# A helical minibinder against a stress-response A/B barrel protein

A threonine at the end of a target helix sat at the centre of this site, with binder side chains gathered around it. The target was a stress-response A/B barrel domain-containing protein from Planctomycetota, possibly a single domain of it, and the binder was a 79-residue miniprotein. All structures and binding changes described here were computed, not measured.

Target sequence: MSLVHNVFFVLNDDSTTAQDQLVASCHKYLRDHPGVTFFAAGKRTSDLCRPVNDQEFHVGLHVIFDTREAHDVYQTAPDHLQFIEENKATWKSVRVCDTDA

Starting binder sequence: GKGGNMNKEEARELMRRAIHAILLLQLYFMLGDDESYDKLYKEYKEDFEDYKEQTKRFPEVYYEVGLEVKKEFEKEYLQ

The two are predicted to dock like this:
């Protein structure tokens, strides 16, 4: 059973430069891990703004793992910690939504 | 570096220490305990490059130890 790991970041500095830097950091540190079958990171789609579209976040990170175990090992990977260390001061909030698929 | 000459058993012990620290860092971060986080991070910063290197040298050990330490951590702190 796959685990769908969805993360939504709100930044203190919401400039385009800050958002692009976080997106680049996601690609640098989080893409290449055992058991990842899908990876995407990017800025919120600004022109999709129906009332049900959440407008509060700036950057989305979306990772699918082929197993729960692969997700758990990813959480303690060296590059995962480095991602947190490099970026955590820029985060106003982080929402995580994990789904069994 | 000298960490590159580390044998498999030494690498396993480094991985156990590093993974446990990372789980504690995550817990302190979620709790907003910046003082404990910063203190622990400074301790484990010395090991971080060696940890990164050894996870590449022994990926199967890294995977096994990661699962072992996570289970132990959950029993100690989250159950």
């Amino acid at each position: 059973m796959s685990l769908v790991h969805n993360v939504f970041f709100v930044l203190n500095d919401d400039s385009t430069t800050a958002q692009d830097q976080l997106v680049a950091s996601c690609h640098k540190y989080l893409r290449d891990h055992p058991g990842v079958t899908f990876f995407a990171a990017g800025k919120r789609t600004s022109d999709l703004c129906r009332p049900v579209n959440d407008q509060e976040f700036h950057v989305g990170l979306h990772v699918i793992f082929d197993t729960r175990e692969a997700h758990d090992v990813y959480q303690t990977a060296p590059d995962h910690l480095q991602f947190i260390e490099e970026n955590k001061a820029t985060w106003k909030s982080v929402r995580v939504c994990d789904t069994d698929a | 570096g000298k960490g590159g000459n580390m044998n498999k058993e030494e690498a396993r012990e480094l991985m156990r220490r590093a993974i446990h620290a990372i789980l504690l860092l995550q817990l302190y971060f979620m709790l907003g305990d910046d003082e404990s986080y910063d203190k622990l991070y400074k301790e484990y910063k010395e090991d971080f490059e060696d940890y990164k290197e050894q996870t590449k040298r022994f990926p199967e050990v890294y995977y096994e130890v990661g699962l072992e330490v996570k289970k132990e951590f959950e029993k100690e702190y989250l159950q």

The binder's first helix covered target Thr76 and reached Lys88 and Trp91. Its second helix ran along target Pro78, Leu81 and Glu85, and its third lay against target Glu69 and Val73. Each variant was made from the running best, initially the starting binder, and compared with it.

## The Pro78 and Glu69 surfaces

The variant with Leu25Trp and Phe48Asp ranked lower than the start. Trp25 still touched target Leu81, but Asp48 gave up the phenylalanine's packing against target Pro78, Leu81 and Gln82. A short, charged side chain was probably a poor cover for this largely nonpolar patch.

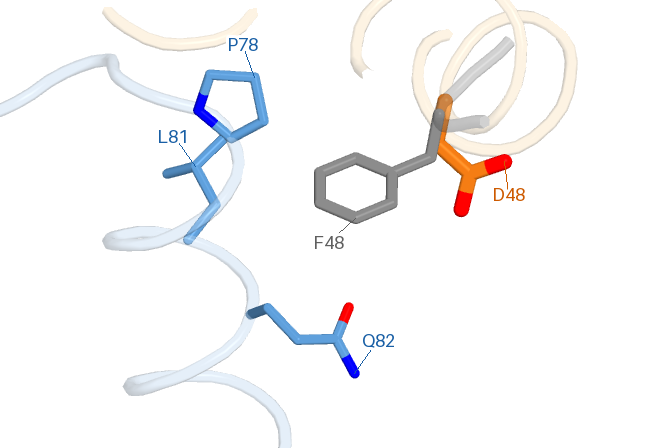
Phe48Asp, with the old side chain in gray, the new one in orange, and target Pro78, Leu81 and Gln82 in blue. The close-ups each come from a single predicted structure, whose polar contacts are dashed; the text follows the consensus of the predictions, so the two can differ.

With Lys52Leu and Leu67Arg, predicted binding was greatly reduced. Leu52 stayed against target Pro78 but lost the salt bridge to Asp79. Arg67 formed a salt bridge with target Glu69 while leaving Val73, and that ion pair apparently did not repay the losses.

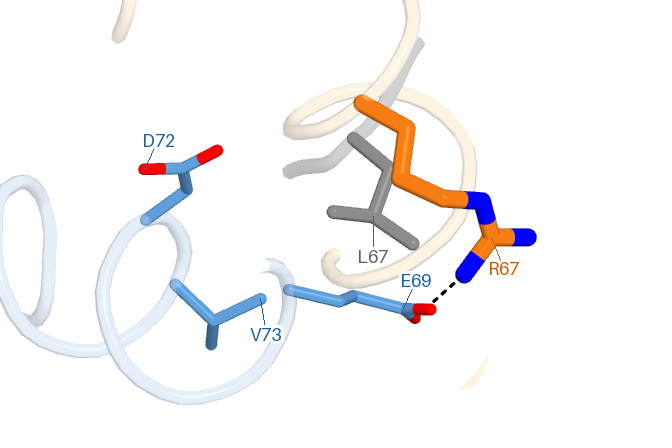
Leu67Arg beside target Glu69, Asp72 and Val73.

Phe48Tyr and Thr55Ile, both on the second helix, were together predicted to impair binding. Both residues still met target Pro78, but Tyr48 no longer reached target Leu81 or Gln82. Its added hydroxyl may have displaced the ring.

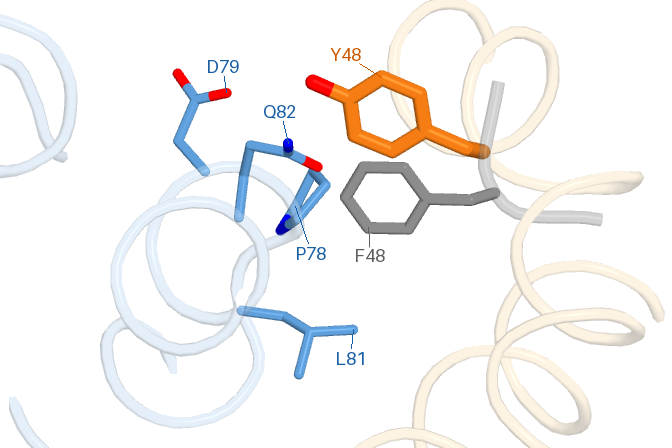
Phe48Tyr with target Pro78, Asp79, Leu81 and Gln82.

## Around Thr76

Combining Ile19Phe with Phe29Asp had a strongly negative predicted effect. Ile19 had rested on target Thr76, and Phe29 on target Lys88 and Trp91. The variant could not be placed reliably, so crowding at position 19 and lost nonpolar cover at 29 remained conjectures.

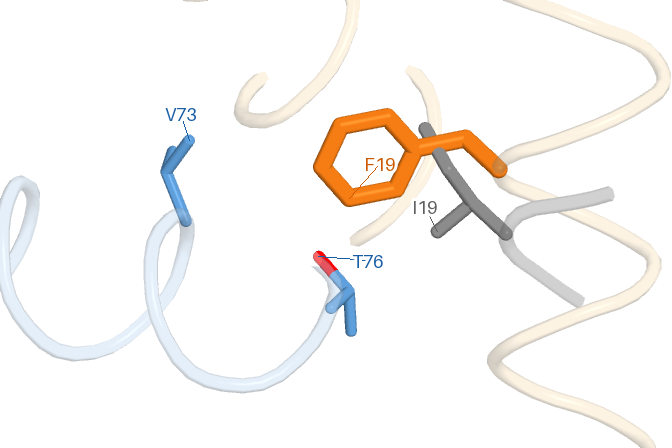
Ile19Phe with target Val73 and Thr76.

The Ile19Tyr and Tyr62Phe variant ranked far lower. Its position on the target was also too uncertain for new contacts to be read. Tyr62 had hydrogen-bonded to the backbone of target Val73 and Ala77, which a phenylalanine side chain cannot do, but the bulky ring at position 19 was an equally plausible cause.

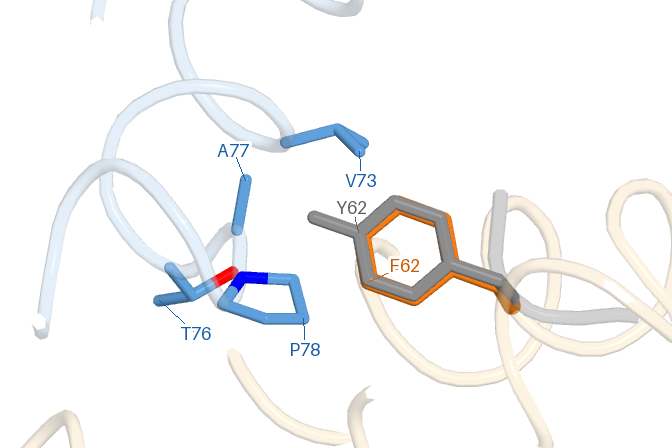
Tyr62Phe with target Val73, Thr76, Ala77 and Pro78.

## Along the helix from Pro78 to Lys88

Tyr37Ile with Thr55Leu was predicted to be harmful. Tyr37 had hydrogen-bonded to target Glu85 and lain against both it and Lys88, whereas isoleucine only grazed the lysine. Leu55 kept its contact with target Pro78, so the clearer loss was at position 37, although the mutations were not separated.

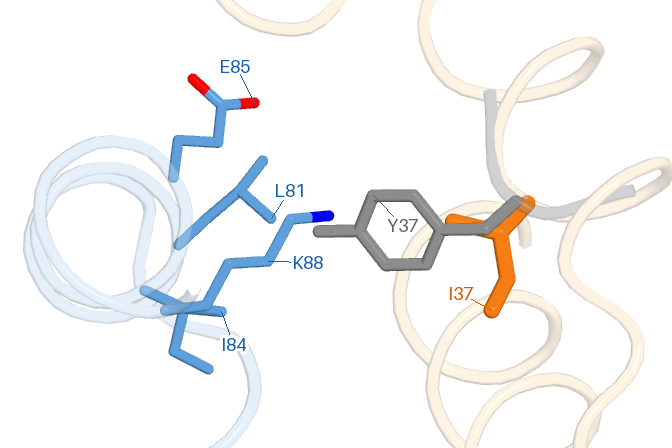
Tyr37Ile near target Leu81, Ile84, Glu85 and Lys88.

Leu25Phe and Tyr41Arg left predicted binding essentially unchanged, and were not carried forward. Phe25 met target Leu81 as leucine had, while Arg41 stayed against target Glu85 and added a salt bridge. Surface ion pairs compete with water, which may explain the lack of gain.

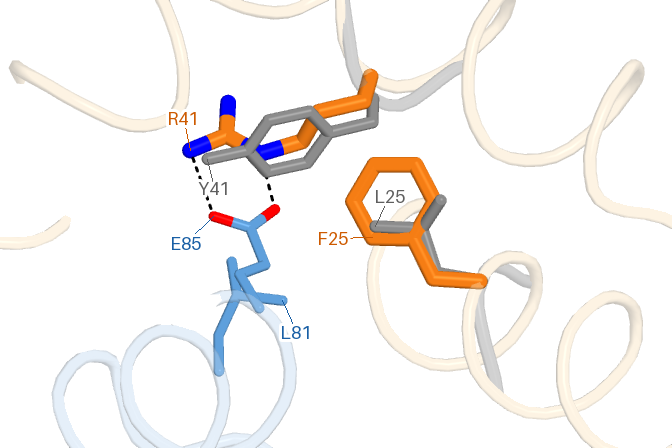
Tyr41Arg and Leu25Phe with target Leu81 and Glu85.

Pairing Tyr41Lys with Phe48Val reduced predicted binding. Lys41 also bridged to target Glu85, but Val48 made no lasting contact, and the salt bridge from Lys52 to target Asp79 disappeared. Since a positive charge at 41 had been tolerated, the missing ring at 48 seemed the likelier cause.

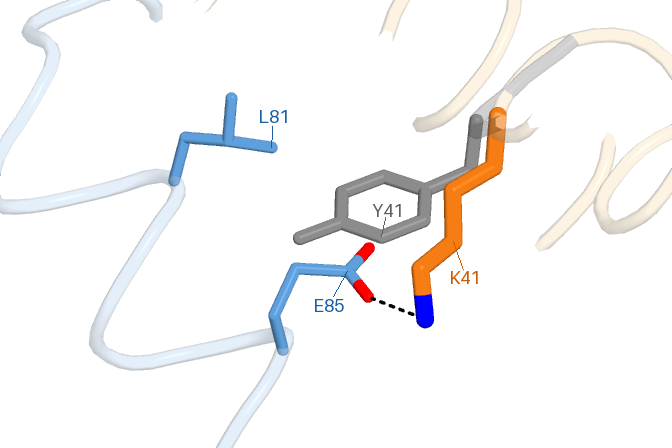
Tyr41Lys beside target Leu81 and Glu85.

## Leu81 and the Val73 flank

Phe48Leu and Leu67Lys were predicted to impair binding severely. Leu48 only brushed target Leu81, and Lys67 kept target Glu69 but lost Val73. Nonpolar packing thus thinned in separate regions, and hydrophobic character alone seemed insufficient at position 48.

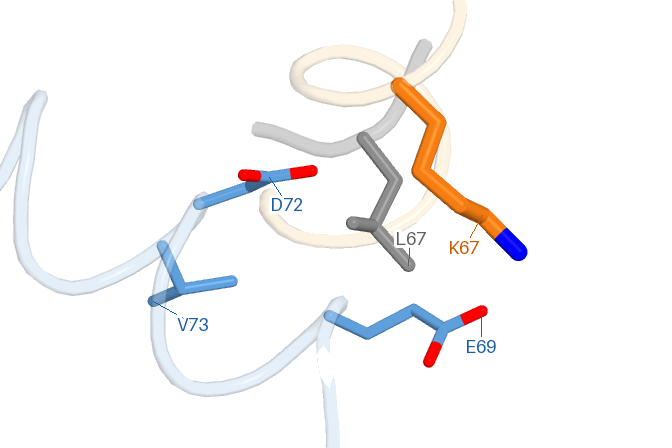
Leu67Lys with target Glu69, Asp72 and Val73.

For Tyr41Trp with Tyr51Val, the predicted effect was strongly negative. Trp41 touched target Leu81 as well as Glu85. Val51 remained on target Pro78 but lost the tyrosine's hydrogen bond to the backbone of target Thr76, a central link that extra packing elsewhere perhaps could not replace.

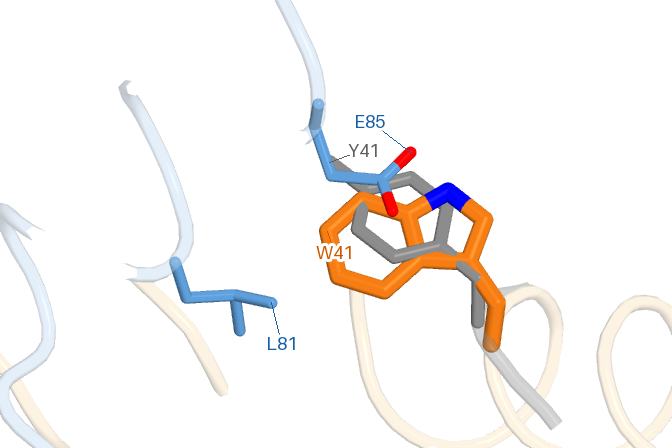
Tyr41Trp next to target Leu81 and Glu85.

A variant carrying Ile19Leu and Phe48Thr ranked far lower. No dependable arrangement of the complex emerged to explain why. Threonine removed the ring that had covered target Pro78 and Leu81, and leucine's different branching may have fitted poorly against target Thr76.

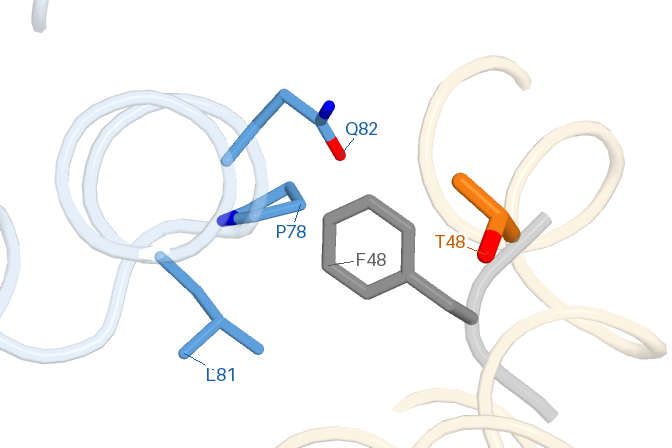
Phe48Thr with target Pro78, Leu81 and Gln82.

## The edges at Glu69 and Lys88

Tyr63Lys and Glu72Ala, on the binder's third helix, were predicted to improve binding greatly, and this variant became the running best. Tyr63 had lain against target Glu69, Ala70 and Val73 and hydrogen-bonded to the Ala70 backbone, whereas Lys63 merely skimmed target Val73. Binder position 72 had no persistent contact before or after, and Lys52 lost its salt bridge to target Asp79. The contacts therefore did not explain the gain. Both mutations made the binder's net charge more positive, which might have suited the site's acidic residues.

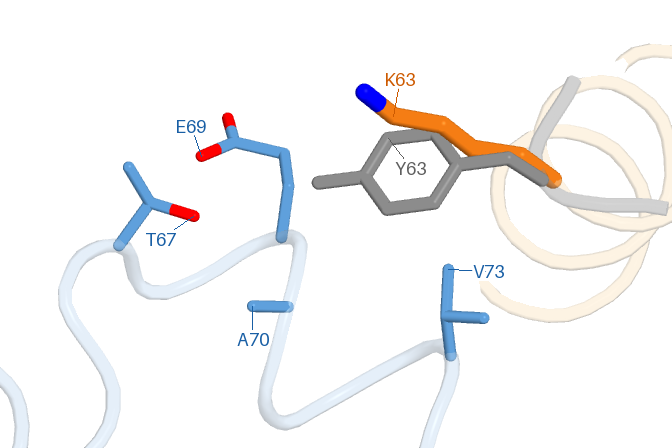
Tyr63Lys near target Thr67, Glu69, Ala70 and Val73.

Added to this running best, Tyr37Asp and Leu67Glu reduced predicted binding. Asp37 traded the hydrogen bond to target Glu85 and the tyrosine's packing for a salt bridge with target Lys88. Glu67 gave up leucine's packing and put a negative charge near target Glu69, where repulsion was likely.

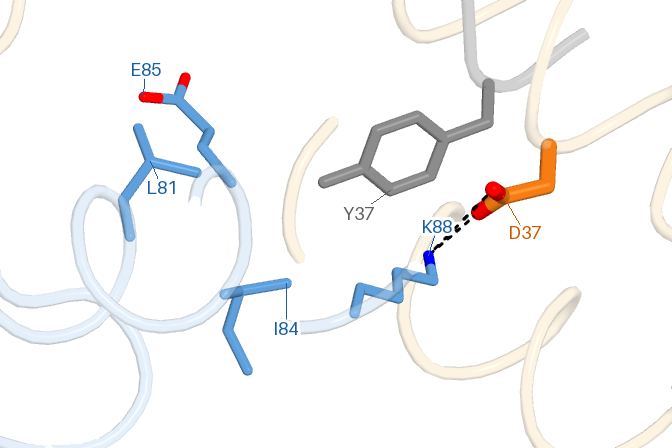
Tyr37Asp with target Leu81, Ile84, Glu85 and Lys88.

Phe29Ile with Tyr37His was predicted to be harmless, ranking about level with the running best, and was not kept. Ile29 retained target Lys88 but lost Trp91. His37 preserved the hydrogen bond to target Glu85 and the contact with Lys88, suggesting that another polar ring could stand in for tyrosine.

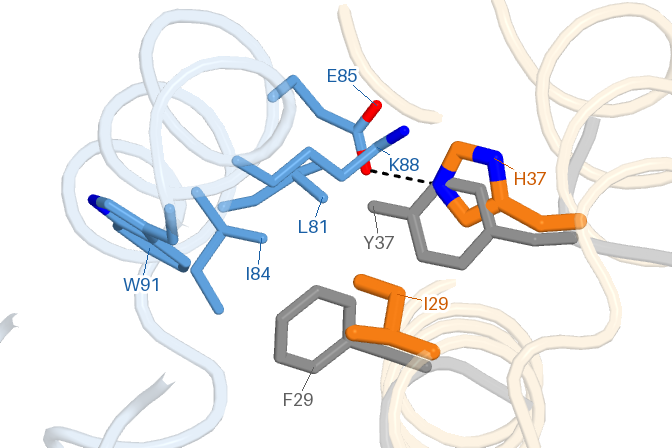
Tyr37His and Phe29Ile with target Glu85, Lys88 and Trp91.

## Thr76 and its neighbours

The Tyr62Leu and Lys63Leu variant ranked lower. Leu62 lost the hydrogen bonds to the backbone of target Val73 and Ala77, keeping only a glancing contact with Val73. Leu63 was as marginal as the lysine had been. Either the lost tyrosine or the lost positive charge could have been responsible.

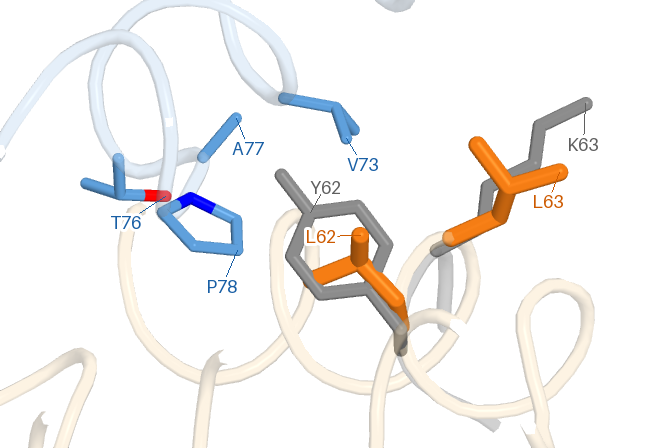
Tyr62Leu and Lys63Leu with target Val73, Thr76, Ala77 and Pro78.

With Ile19Val and Phe29Leu, predicted binding was improved, and both joined the running best. Val19 still sat on target Thr76, and Leu29 kept target Lys88 while releasing Trp91. Binder Gln26 gained packing and a side-chain hydrogen bond with target Gln75, although Tyr62 lost its hydrogen bonds to the target backbone. The smaller side chains may have let the first helix settle differently, but neither could be credited alone.

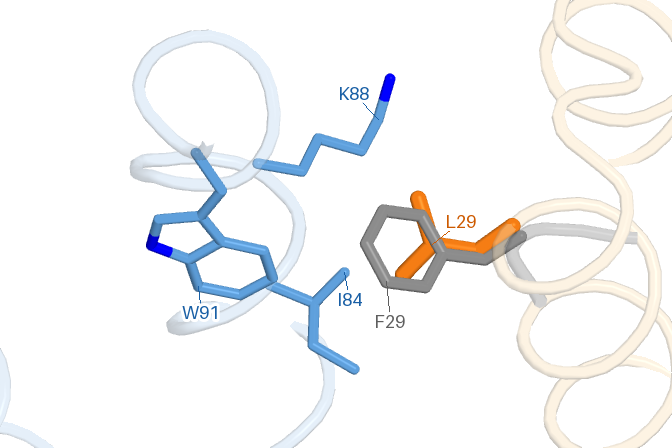
Phe29Leu beside target Ile84, Lys88 and Trp91.

Thr55Ile and Gly66Gln together had a negative predicted effect. Ile55 stayed on target Pro78. Where glycine had scarcely reached target Thr76, Gln66 lay against target Asp72 and Val73 and hydrogen-bonded to the Asp72 backbone. However, Gln26 lost its newly gained contacts with target Gln75, so the added bulk may have shifted the binder.

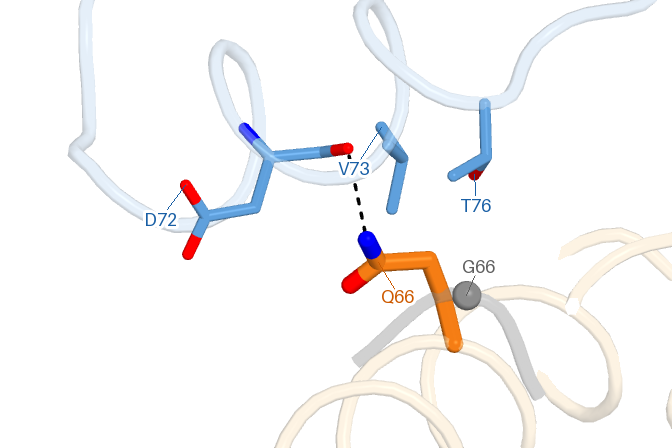
Gly66Gln with target Asp72, Val73 and Thr76.

Ile22His with Thr55Trp was predicted to be very harmful. His22 kept isoleucine's contacts with target Thr76 and Leu81, and added target His80 and a hydrogen bond to the Thr76 backbone. Trp55 still met target Pro78. Yet binder Gln26 and Lys70 lost hydrogen bonds to target Gln75. Burying a polar ring, or accommodating tryptophan, perhaps cost more than the new contacts returned.

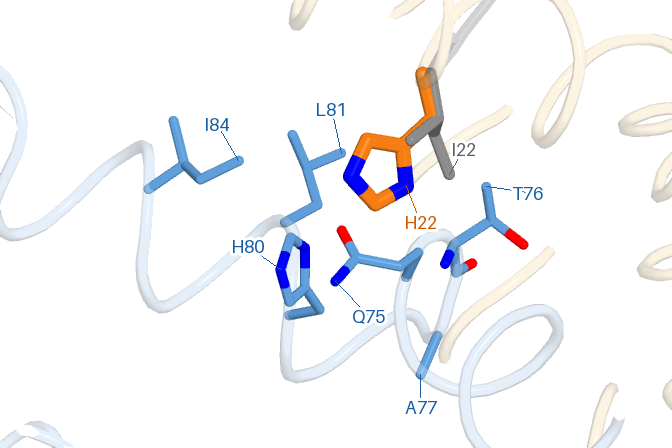
Ile22His among target Gln75, Thr76, His80 and Leu81.

## The whole interface

The best design overall carried Ile19Val, Phe29Leu, Tyr63Lys and Glu72Ala. It ranked far higher than the start, and its interface was predicted with confidence.

Final binder sequence: GKGGNMNKEEARELMRRAVHAILLLQLYLMLGDDESYDKLYKEYKEDFEDYKEQTKRFPEVYKEVGLEVKKAFEKEYLQ

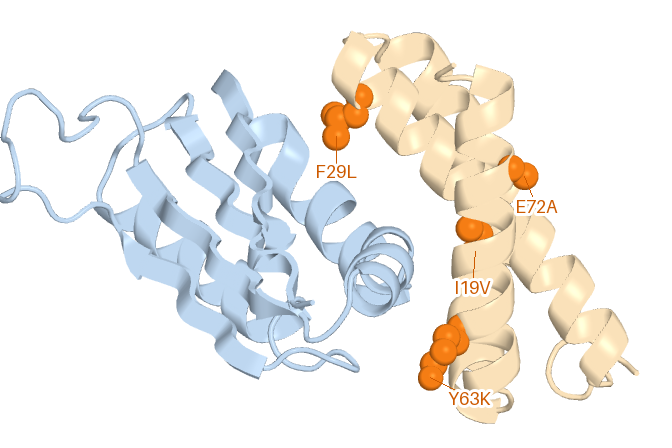
The final complex, with the target in pale blue, the binder in pale orange and the side chains that differ from the start as orange spheres.

Mutations always came in pairs, so preferences at single positions remained inferences. The predictions favored compact aliphatic side chains around target Thr76, supplied by binder Val19, Ile22 and Leu23, with Tyr51 bonding to its backbone and Gln26 and Lys70 bonding to target Gln75. They also favored Phe48 over target Leu81, a small Thr55 beside target Pro78, and Tyr62 and Leu67 against target Val73. Toward target Glu85 and Lys88, they preferred a hydrogen-bonding ring at binder position 37 and a nonpolar residue at 29, which did not need to reach target Trp91. On the third helix, they strongly preferred Lys63 together with Ala72.

The changes to avoid, as judged by these predictions, were rings at binder positions 19 and 22, charge at 67, acidic residues at 29 and 37, larger side chains at 55, and replacement of Phe48, Tyr51 or Tyr62. New salt bridges did not rescue predicted binding in any variant that gave up nonpolar packing to make them.